Researcher: This site mixes greasy side chains, exposed backbone and charges of both signs. How does a small helical binder cover the nonpolar parts while giving the polar groups partners to replace their water? Our target is a TOBE domain-containing protein from Eubacteriales, possibly just one domain of it.

The target sequence is MKLSARNKFIGKVTDVTRGAVNGIVKIELSNGQHITSSITLEAIDDLDITVGKEVTAIIKSTSVLIGRGQLTLSARNKLSGTIIDINRGAVNAIVKVELPSNVVISSSITLEAVDELDLTVGTEVTAVVKASEVLIMA

The starting minibinder, 72 residues long, is MTLEEFKALINGAPESEVSGLFREFRRSVNPYESGFQILHRFYAKIKKYVTPAQMELILDYIDEHDDPDFHQ

Computed backbone of the complex, before any changes:
């Protein structure tokens, strides 16, 4: 049986900022944290994404990076948490990071990365996701 | 395969055909974009032709096949 590594977060749209080609959609999760997605203006219009709308954010576990310490990155989503599980496969590990109020985000990284970052249960980390890697389903 | 052809083929397609149809659509749009990038770009246009069950199958395909190293 293959475990799913997909993250699904139900949230409410709190901001839509329109640029020239893309818009930035901010989604408030149940724990009060926000996830930002970058999608085209056409998608915003076609999906009728407006403030107050309930949506689902889909993030592949392989799109979630794990960092330790001070991070200086352009990624819009930096979610601090604590590792609560590391499930080692043959090549990759699924690392579960607990965010505030027991919200969990899963990251799929190589076993080598787990060792290089010295990740264990209890390690404080930052889960990092580019806004362009967040799919909004409405 | 065009977007309109994909819409026609996926609408009512049996579950066994769903991942193959999406794969061919993805490859026709741009073989260098990941399945996730294609879905992200086209989701709004195809969502009414794809049942929730079919969407889960597309997402399963993406989970399995989007890693550039998956098919090295």
């Amino acid at each position: 049986m293959k475990l799913s590594a997909r993250n699904k977060f139900i949230g409410k749209v709190t901001d839509v900022t329109r640029g020239a080609v893309n818009g930035i959609v901010k989604i408030e999760l149940s724990n009060g944290q926000h996830i930002t997605s970058s999608i085209t203006l056409e998608a915003i219009d076609d999906l009728d994404i407006t403030v107050g709308k309930e949506v689902t954010a889909i993030i592949k576990s392989t799109s979630v990076l794990i960092g330790r310490g001070q991070l200086t990155l352009s990624a819009r989503n930096k979610l601090s948490g604590t590792i609560i599980d590391i499930n080692r496969g043959a090549v990759n590990a699924i690392v579960k990071v607990e965010l505030p109020s027991n919200v969990v985000i899963s990251s799929s990284i190589t076993l080598e990365a787990v060792d290089e970052l010295d990740l264990t249960v209890g390690t404080e980390v930052t889960a990092v996701v580019k806004a362009s890697e967040v799919l909004i389903m409405a | 395969m065009t977007l309109e052809e994909f819409k026609a083929l996926i609408n009512g397609a049996p579950e066994s055909e769903v991942s193959g149809l999406f794969r061919e659509f993805r490859r026709s749009v741009n073989p260098y974009e990941s399945g996730f990038q294609i879905l992200h770009r086209f989701y709004a246009k195809i969502k009414k032709y794809v049942t929730p069950a079919q969407m889960e199958l597309i997402l399963d395909y993406i989970d399995e096949h989007d890693d550039p190293d998956f098919h090295q």

Modeller: Every structure and binding change here is a computational prediction, not a measurement. The binder meets the target mainly through helices 3 and 4. Each variant is built on and compared with the reference, the best design so far.

Researcher: Take A8K. Binder A8 is in helix 1 and has no steady target contact.

Modeller: The predicted effect is neutral. Lysine makes no lasting contact either, so its charge probably just faces water. The reference keeps A8.

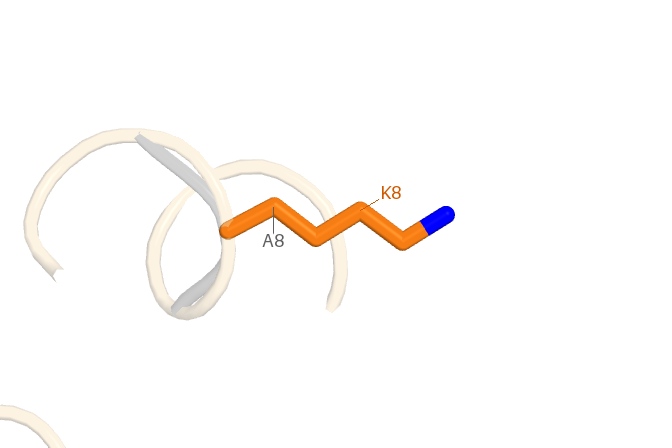
A8K is shown with no target residue near enough to draw; close-ups have the old side chain in gray, the new in orange and target residues in blue. These views use one predicted model apiece and draw its polar contacts as dashes; a bond that most other predictions lack is treated as absent in the text.

Researcher: What about K47H? Binder K47, in helix 3, rests on target L47 and hydrogen-bonds to the backbone of target A138.

Modeller: Predicted binding stays about level, and K47 remains. Histidine still touches target L47 but loses the hydrogen bond. Elsewhere, binder D63 reaches target A5, and binder D67 engages target K60 and T62. Either the lost bond is dispensable or these gains offset it.

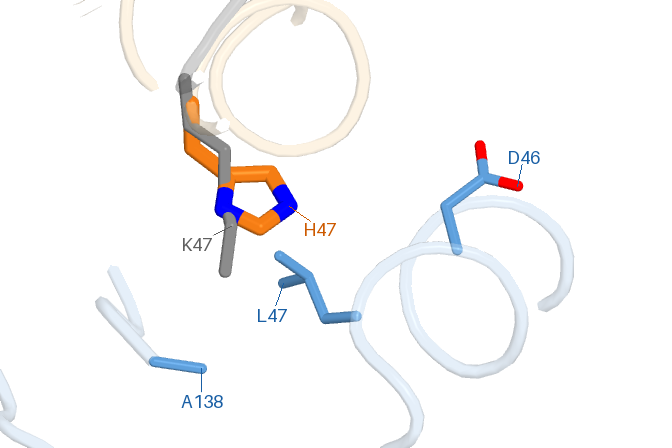
K47H is shown with target D46, L47 and A138.

Researcher: And D63E? Binder D63, in helix 4, lies against target R6 and forms a salt bridge with it.

Modeller: Again the predicted effect is neutral, so D63 stays. The longer glutamate touches target A5 and R6 and hydrogen-bonds to S61 and the R6 backbone, but the salt bridge goes. It looks like an even trade.

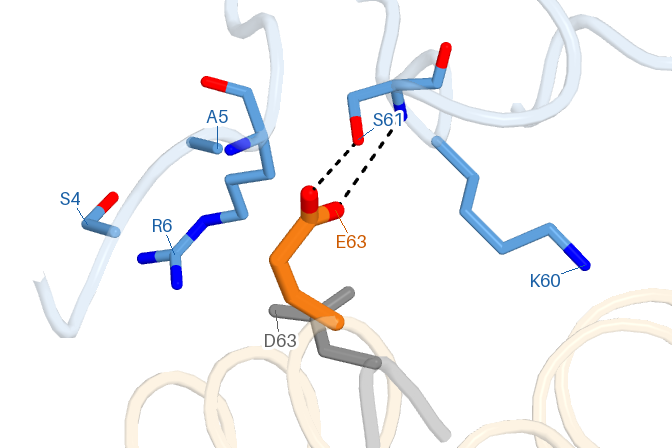
D63E is shown with target S4, A5, R6, K60 and S61.

Researcher: What does F36A do? Binder F36, in helix 3, sits against target K60, E133 and L135.

Modeller: The predicted effect is negative, and the edit is dropped. The complex has no reliable placement, so new contacts cannot be read. Presumably a methyl group cannot replace a ring that covers the leucine and the nonpolar stems of the charged residues.

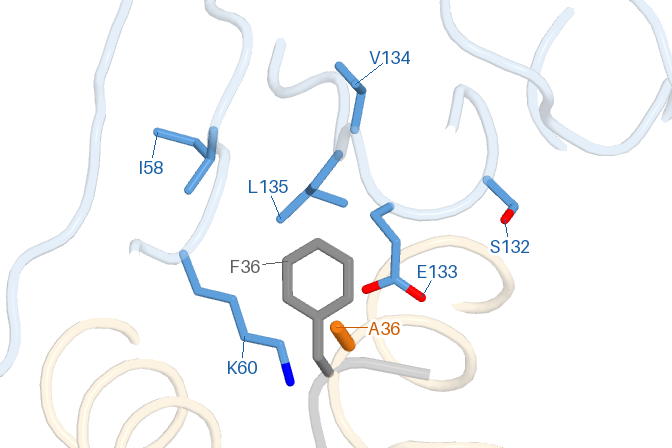
F36A is shown with target I58, K60, S132, E133, V134 and L135.

Researcher: Consider F36L+K45M. Besides that ring, it replaces binder K45 in helix 3, which touches target E42 and forms salt bridges with E42 and D46.

Modeller: This pair has a negative predicted effect, with no dependable binding geometry, and neither edit is kept. Leucine may cover too little, methionine cannot pair with the acids, and either could be responsible.

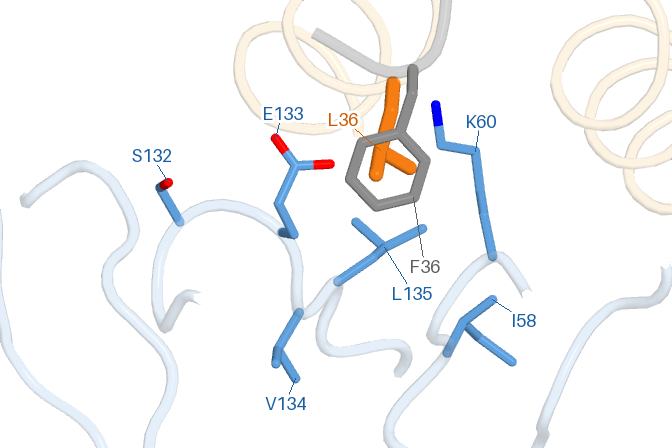
F36L is shown with target I58, K60, S132, E133, V134 and L135.

Researcher: How about F42Y? Binder F42 is in helix 3 but holds no steady contact with the target.

Modeller: The prediction is essentially unchanged, and F42 stays. Tyrosine also remains off the interface, so its hydroxyl apparently finds no target partner.

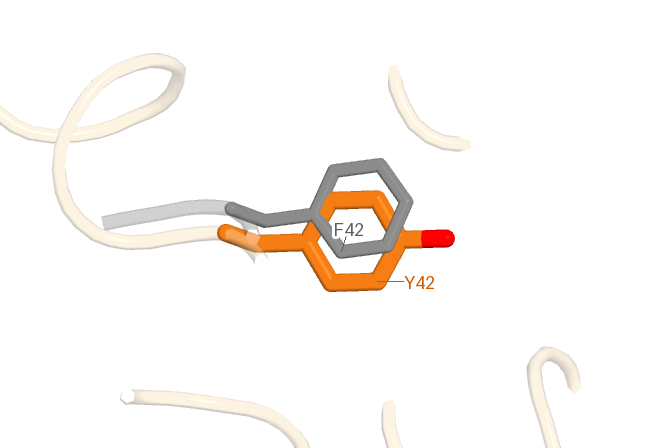
F42Y is shown with no target residue close enough to draw.

Researcher: Then K47A, at the binder lysine that meets target L47 and the A138 backbone?

Modeller: Here the predicted effect is negative, and K47 is retained. The binder's position becomes uncertain. Since histidine is tolerated without the hydrogen bond, my inference is that this position needs enough side chain to reach the target.

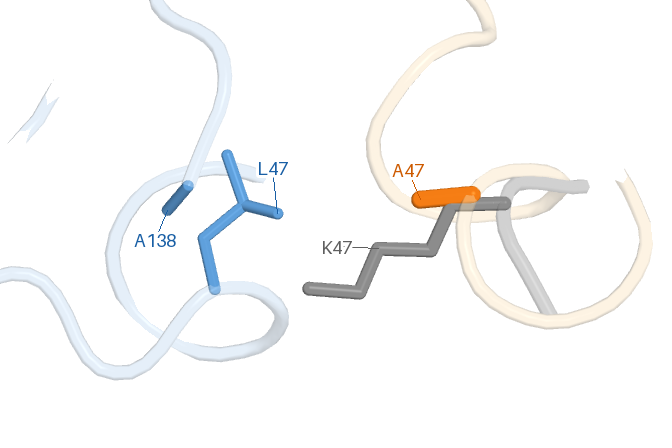
K47A is shown with target L47 and A138.

Researcher: What of H40K? Binder H40, in helix 3, touches target I39 and L135 and hydrogen-bonds to the V134 backbone.

Modeller: The predicted effect is large and positive, making this the reference. Lysine lies along target V134 and L135 and hydrogen-bonds to the S38 backbone. Its flexible stem probably suits the nonpolar surface while its amine reaches a carbonyl. Binder F36 also gains target I58, binder Q37 bonds to target E133, and the backbone of binder L59 bonds to target R6, suggesting a better overall fit.

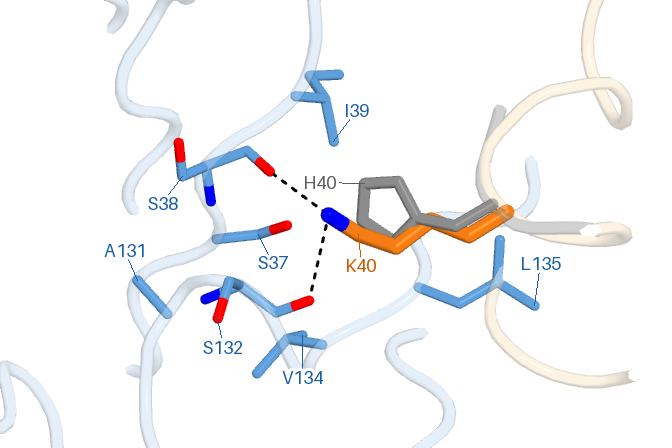
H40K is shown with target S37, S38, I39, A131, S132, V134 and L135.

Researcher: And R26K? Binder R26, in helix 2, has no steady target contact.

Modeller: It has a positive predicted effect and joins the reference. Lysine makes no lasting contact either. Binder D67 gains a hydrogen bond to target T62, but the contacts do not explain how this edit helps.

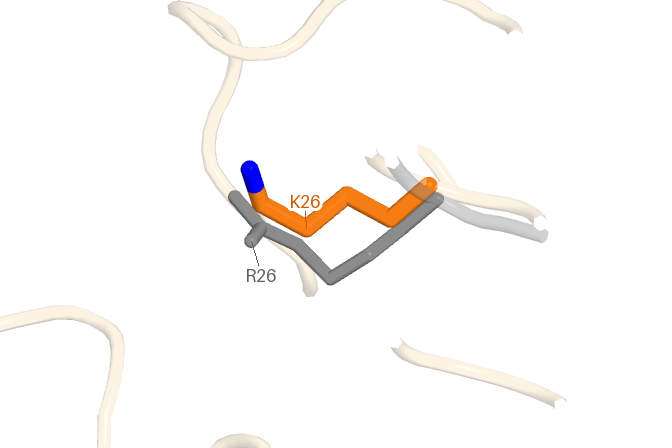
R26K is shown with no target residue within drawing range.

Researcher: Take A44H+H71N. Binder A44, in helix 3, touches target A43 and L47, while binder H71 is a loop residue without steady contact.

Modeller: Together their predicted effect is positive, and both are carried forward. H44 spreads across target E42, A43, D46 and L47 and hydrogen-bonds to D46, although binder Y43 loses target L135. N71 stays off the interface. A polar ring plausibly suits this partly acidic helix, but the pair does not establish which edit deserves credit.

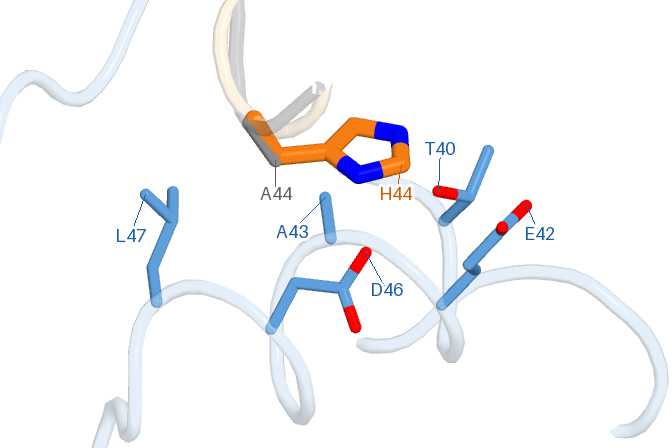
A44H is shown with target T40, E42, A43, D46 and L47.

Researcher: What happens with M55E? Binder M55, in helix 4, leans on target M137.

Modeller: The predicted effect is neutral, leaving M55 in place. Glutamate still touches M137, perhaps through its methylenes while its charge stays in water.

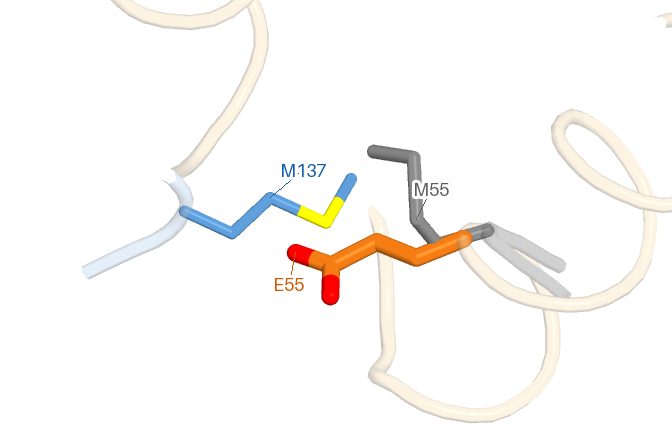
M55E is shown with target M137.

Researcher: And S19K+F70A? Binder S19, in helix 2, has no steady contact, and binder F70, in a loop, rests on target T62 and N92.

Modeller: The predicted result is about even, and neither is adopted. K19 makes no lasting contact, A70 only grazes target T62, N92 and S108, and binder Q37 loses its bond to target E133. The ring may matter little, unless the lysine masks a cost.

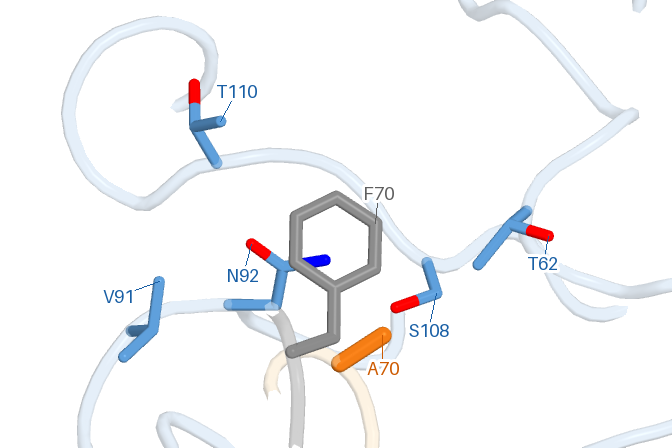
F70A is shown with target T62, V91, N92, S108 and T110.

Researcher: What does S19K do alone, at that same noncontacting position?

Modeller: Its predicted effect is neutral too, so S19 stays. Lysine again finds no steady partner. That argues against compensation and suggests binder F70 contributes little.

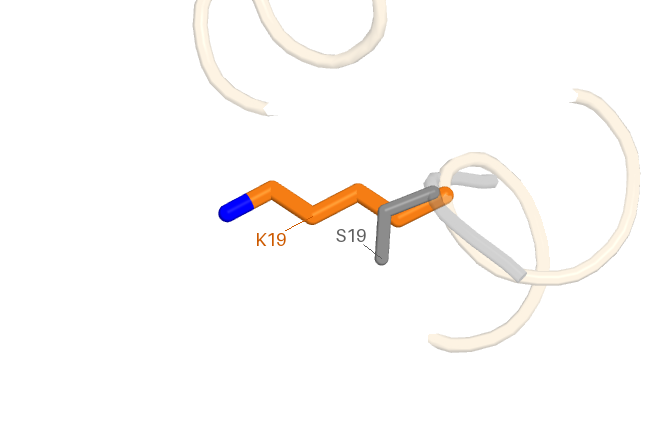
S19K is shown with no target residue near enough to draw.

Researcher: Consider K40H+H44A. Binder K40 now bonds to the backbone of target S38 and S132 and touches V134 and L135. Binder H44 covers target E42, A43, D46 and L47, bonding to D46.

Modeller: The predicted effect is strongly negative, so both reversions are discarded. No trustworthy arrangement emerges. Losing these helix 3 contacts is the likely cause, consistent with the earlier gain from H40K, though position 44's share remains unresolved.

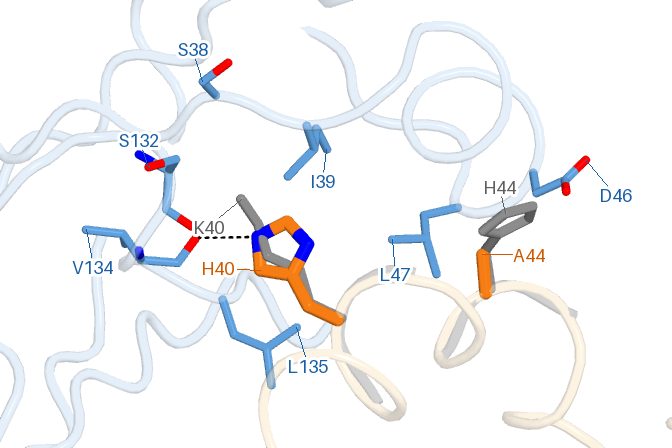
K40H+H44A is shown with target S38, I39, D46, L47, S132, V134 and L135.

Researcher: How about M55W, at the binder methionine against target M137?

Modeller: That gives a negative predicted effect, and M55 stays. Tryptophan touches M137, but binder L59 loses that contact and binder K40 loses its bond to the target S132 backbone. With methionine and glutamate both tolerated, the bulky ring probably disturbs the fit.

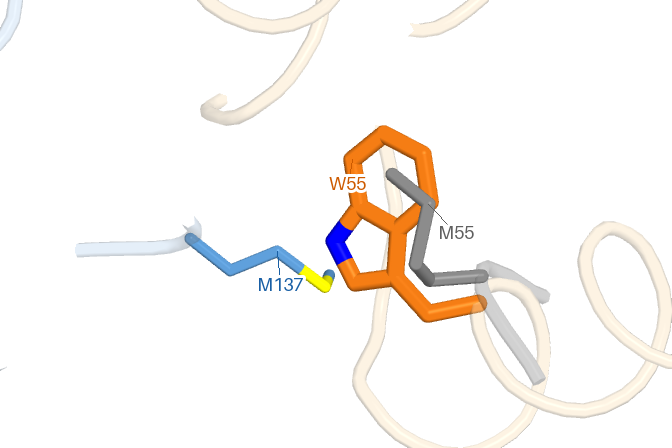
M55W is shown with target M137.

Researcher: And D63E+D67H? Binder D63 pairs with target R6. Binder D67, in a loop, forms a salt bridge with target K60 and both touches and hydrogen-bonds to T62.

Modeller: The predicted effect is negative, and the reference stands. E63 touches target A5 and R6 and bonds to S61, while H67 holds no steady contact. Binder D66 settles against target K60, but binder F70 leaves target T62 and N92. D63E alone is neutral on an earlier reference, so I suspect D67H, although giving up both salt bridges together may be what matters.

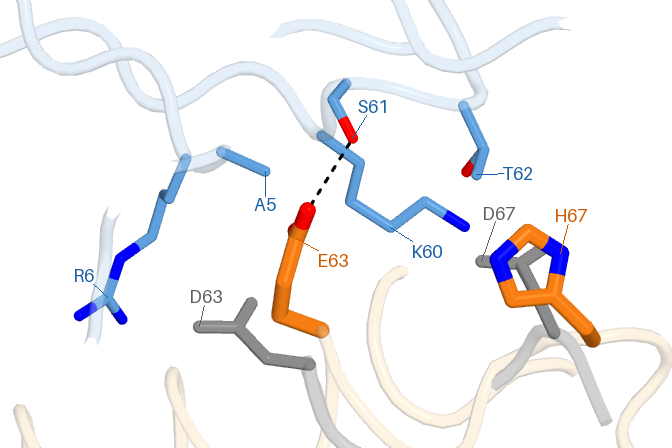
D63E+D67H is shown with target A5, R6, K60, S61 and T62.

Researcher: What about F36M+I62V? Binder F36 now covers target I58, K60, E133 and L135, and binder I62, in helix 4, just brushes target K60.

Modeller: A large negative effect is predicted, and neither edit survives. M36 keeps only target K60 and L135, while V62 touches K60. Binder K40 gains packing on target S132, but binder Q37 loses its bonds to target S132 and E133, and binder H44 its bond to target D46. Losing the ring fits the other position 36 variants, though valine's part is not isolated.

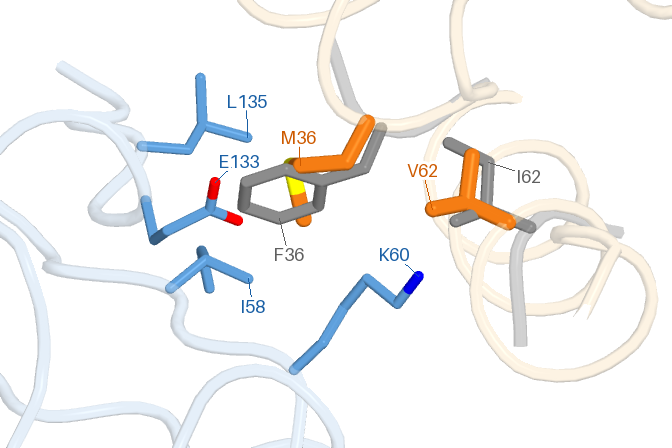
F36M+I62V is shown with target I58, K60, E133 and L135.

Researcher: Which design comes out best overall?

Modeller: The one carrying H40K+R26K+A44H+H71N. Its predicted improvement over the start is large, and its interface is modelled with confidence.

Its sequence is MTLEEFKALINGAPESEVSGLFREFKRSVNPYESGFQILKRFYHKIKKYVTPAQMELILDYIDEHDDPDFNQ

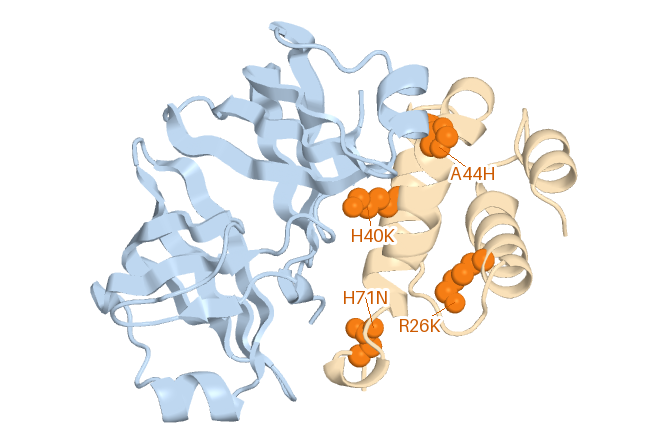
The final complex is shown with the target pale blue, the binder pale orange and side chains differing from the start as orange spheres.

Researcher: So what does this target want from a binder?

Modeller: The predictions favor a helix 3 that combines nonpolar cover with polar reach. That means phenylalanine at binder 36 over target I58 and L135, and lysine at binder 40 reaching the target backbone. Binder 47 suits lysine or histidine. Histidine at binder 44 fits the target's acidic helix, though it is only assessed alongside other edits.

In helix 4 and the following loop, the modelled interface pairs binder E56, D60 and D63 with target R6, and binder D66 and D67 with target K60. Binder 55 suits a slim, flexible side chain beside target M137.

The predictions argue against giving up the ring at binder 36, histidine at 40, alanine at 47, tryptophan at 55, and losing the salt bridges at 63 and 67 together. Positions away from the target are mostly indifferent, with R26K an unexplained predicted gain.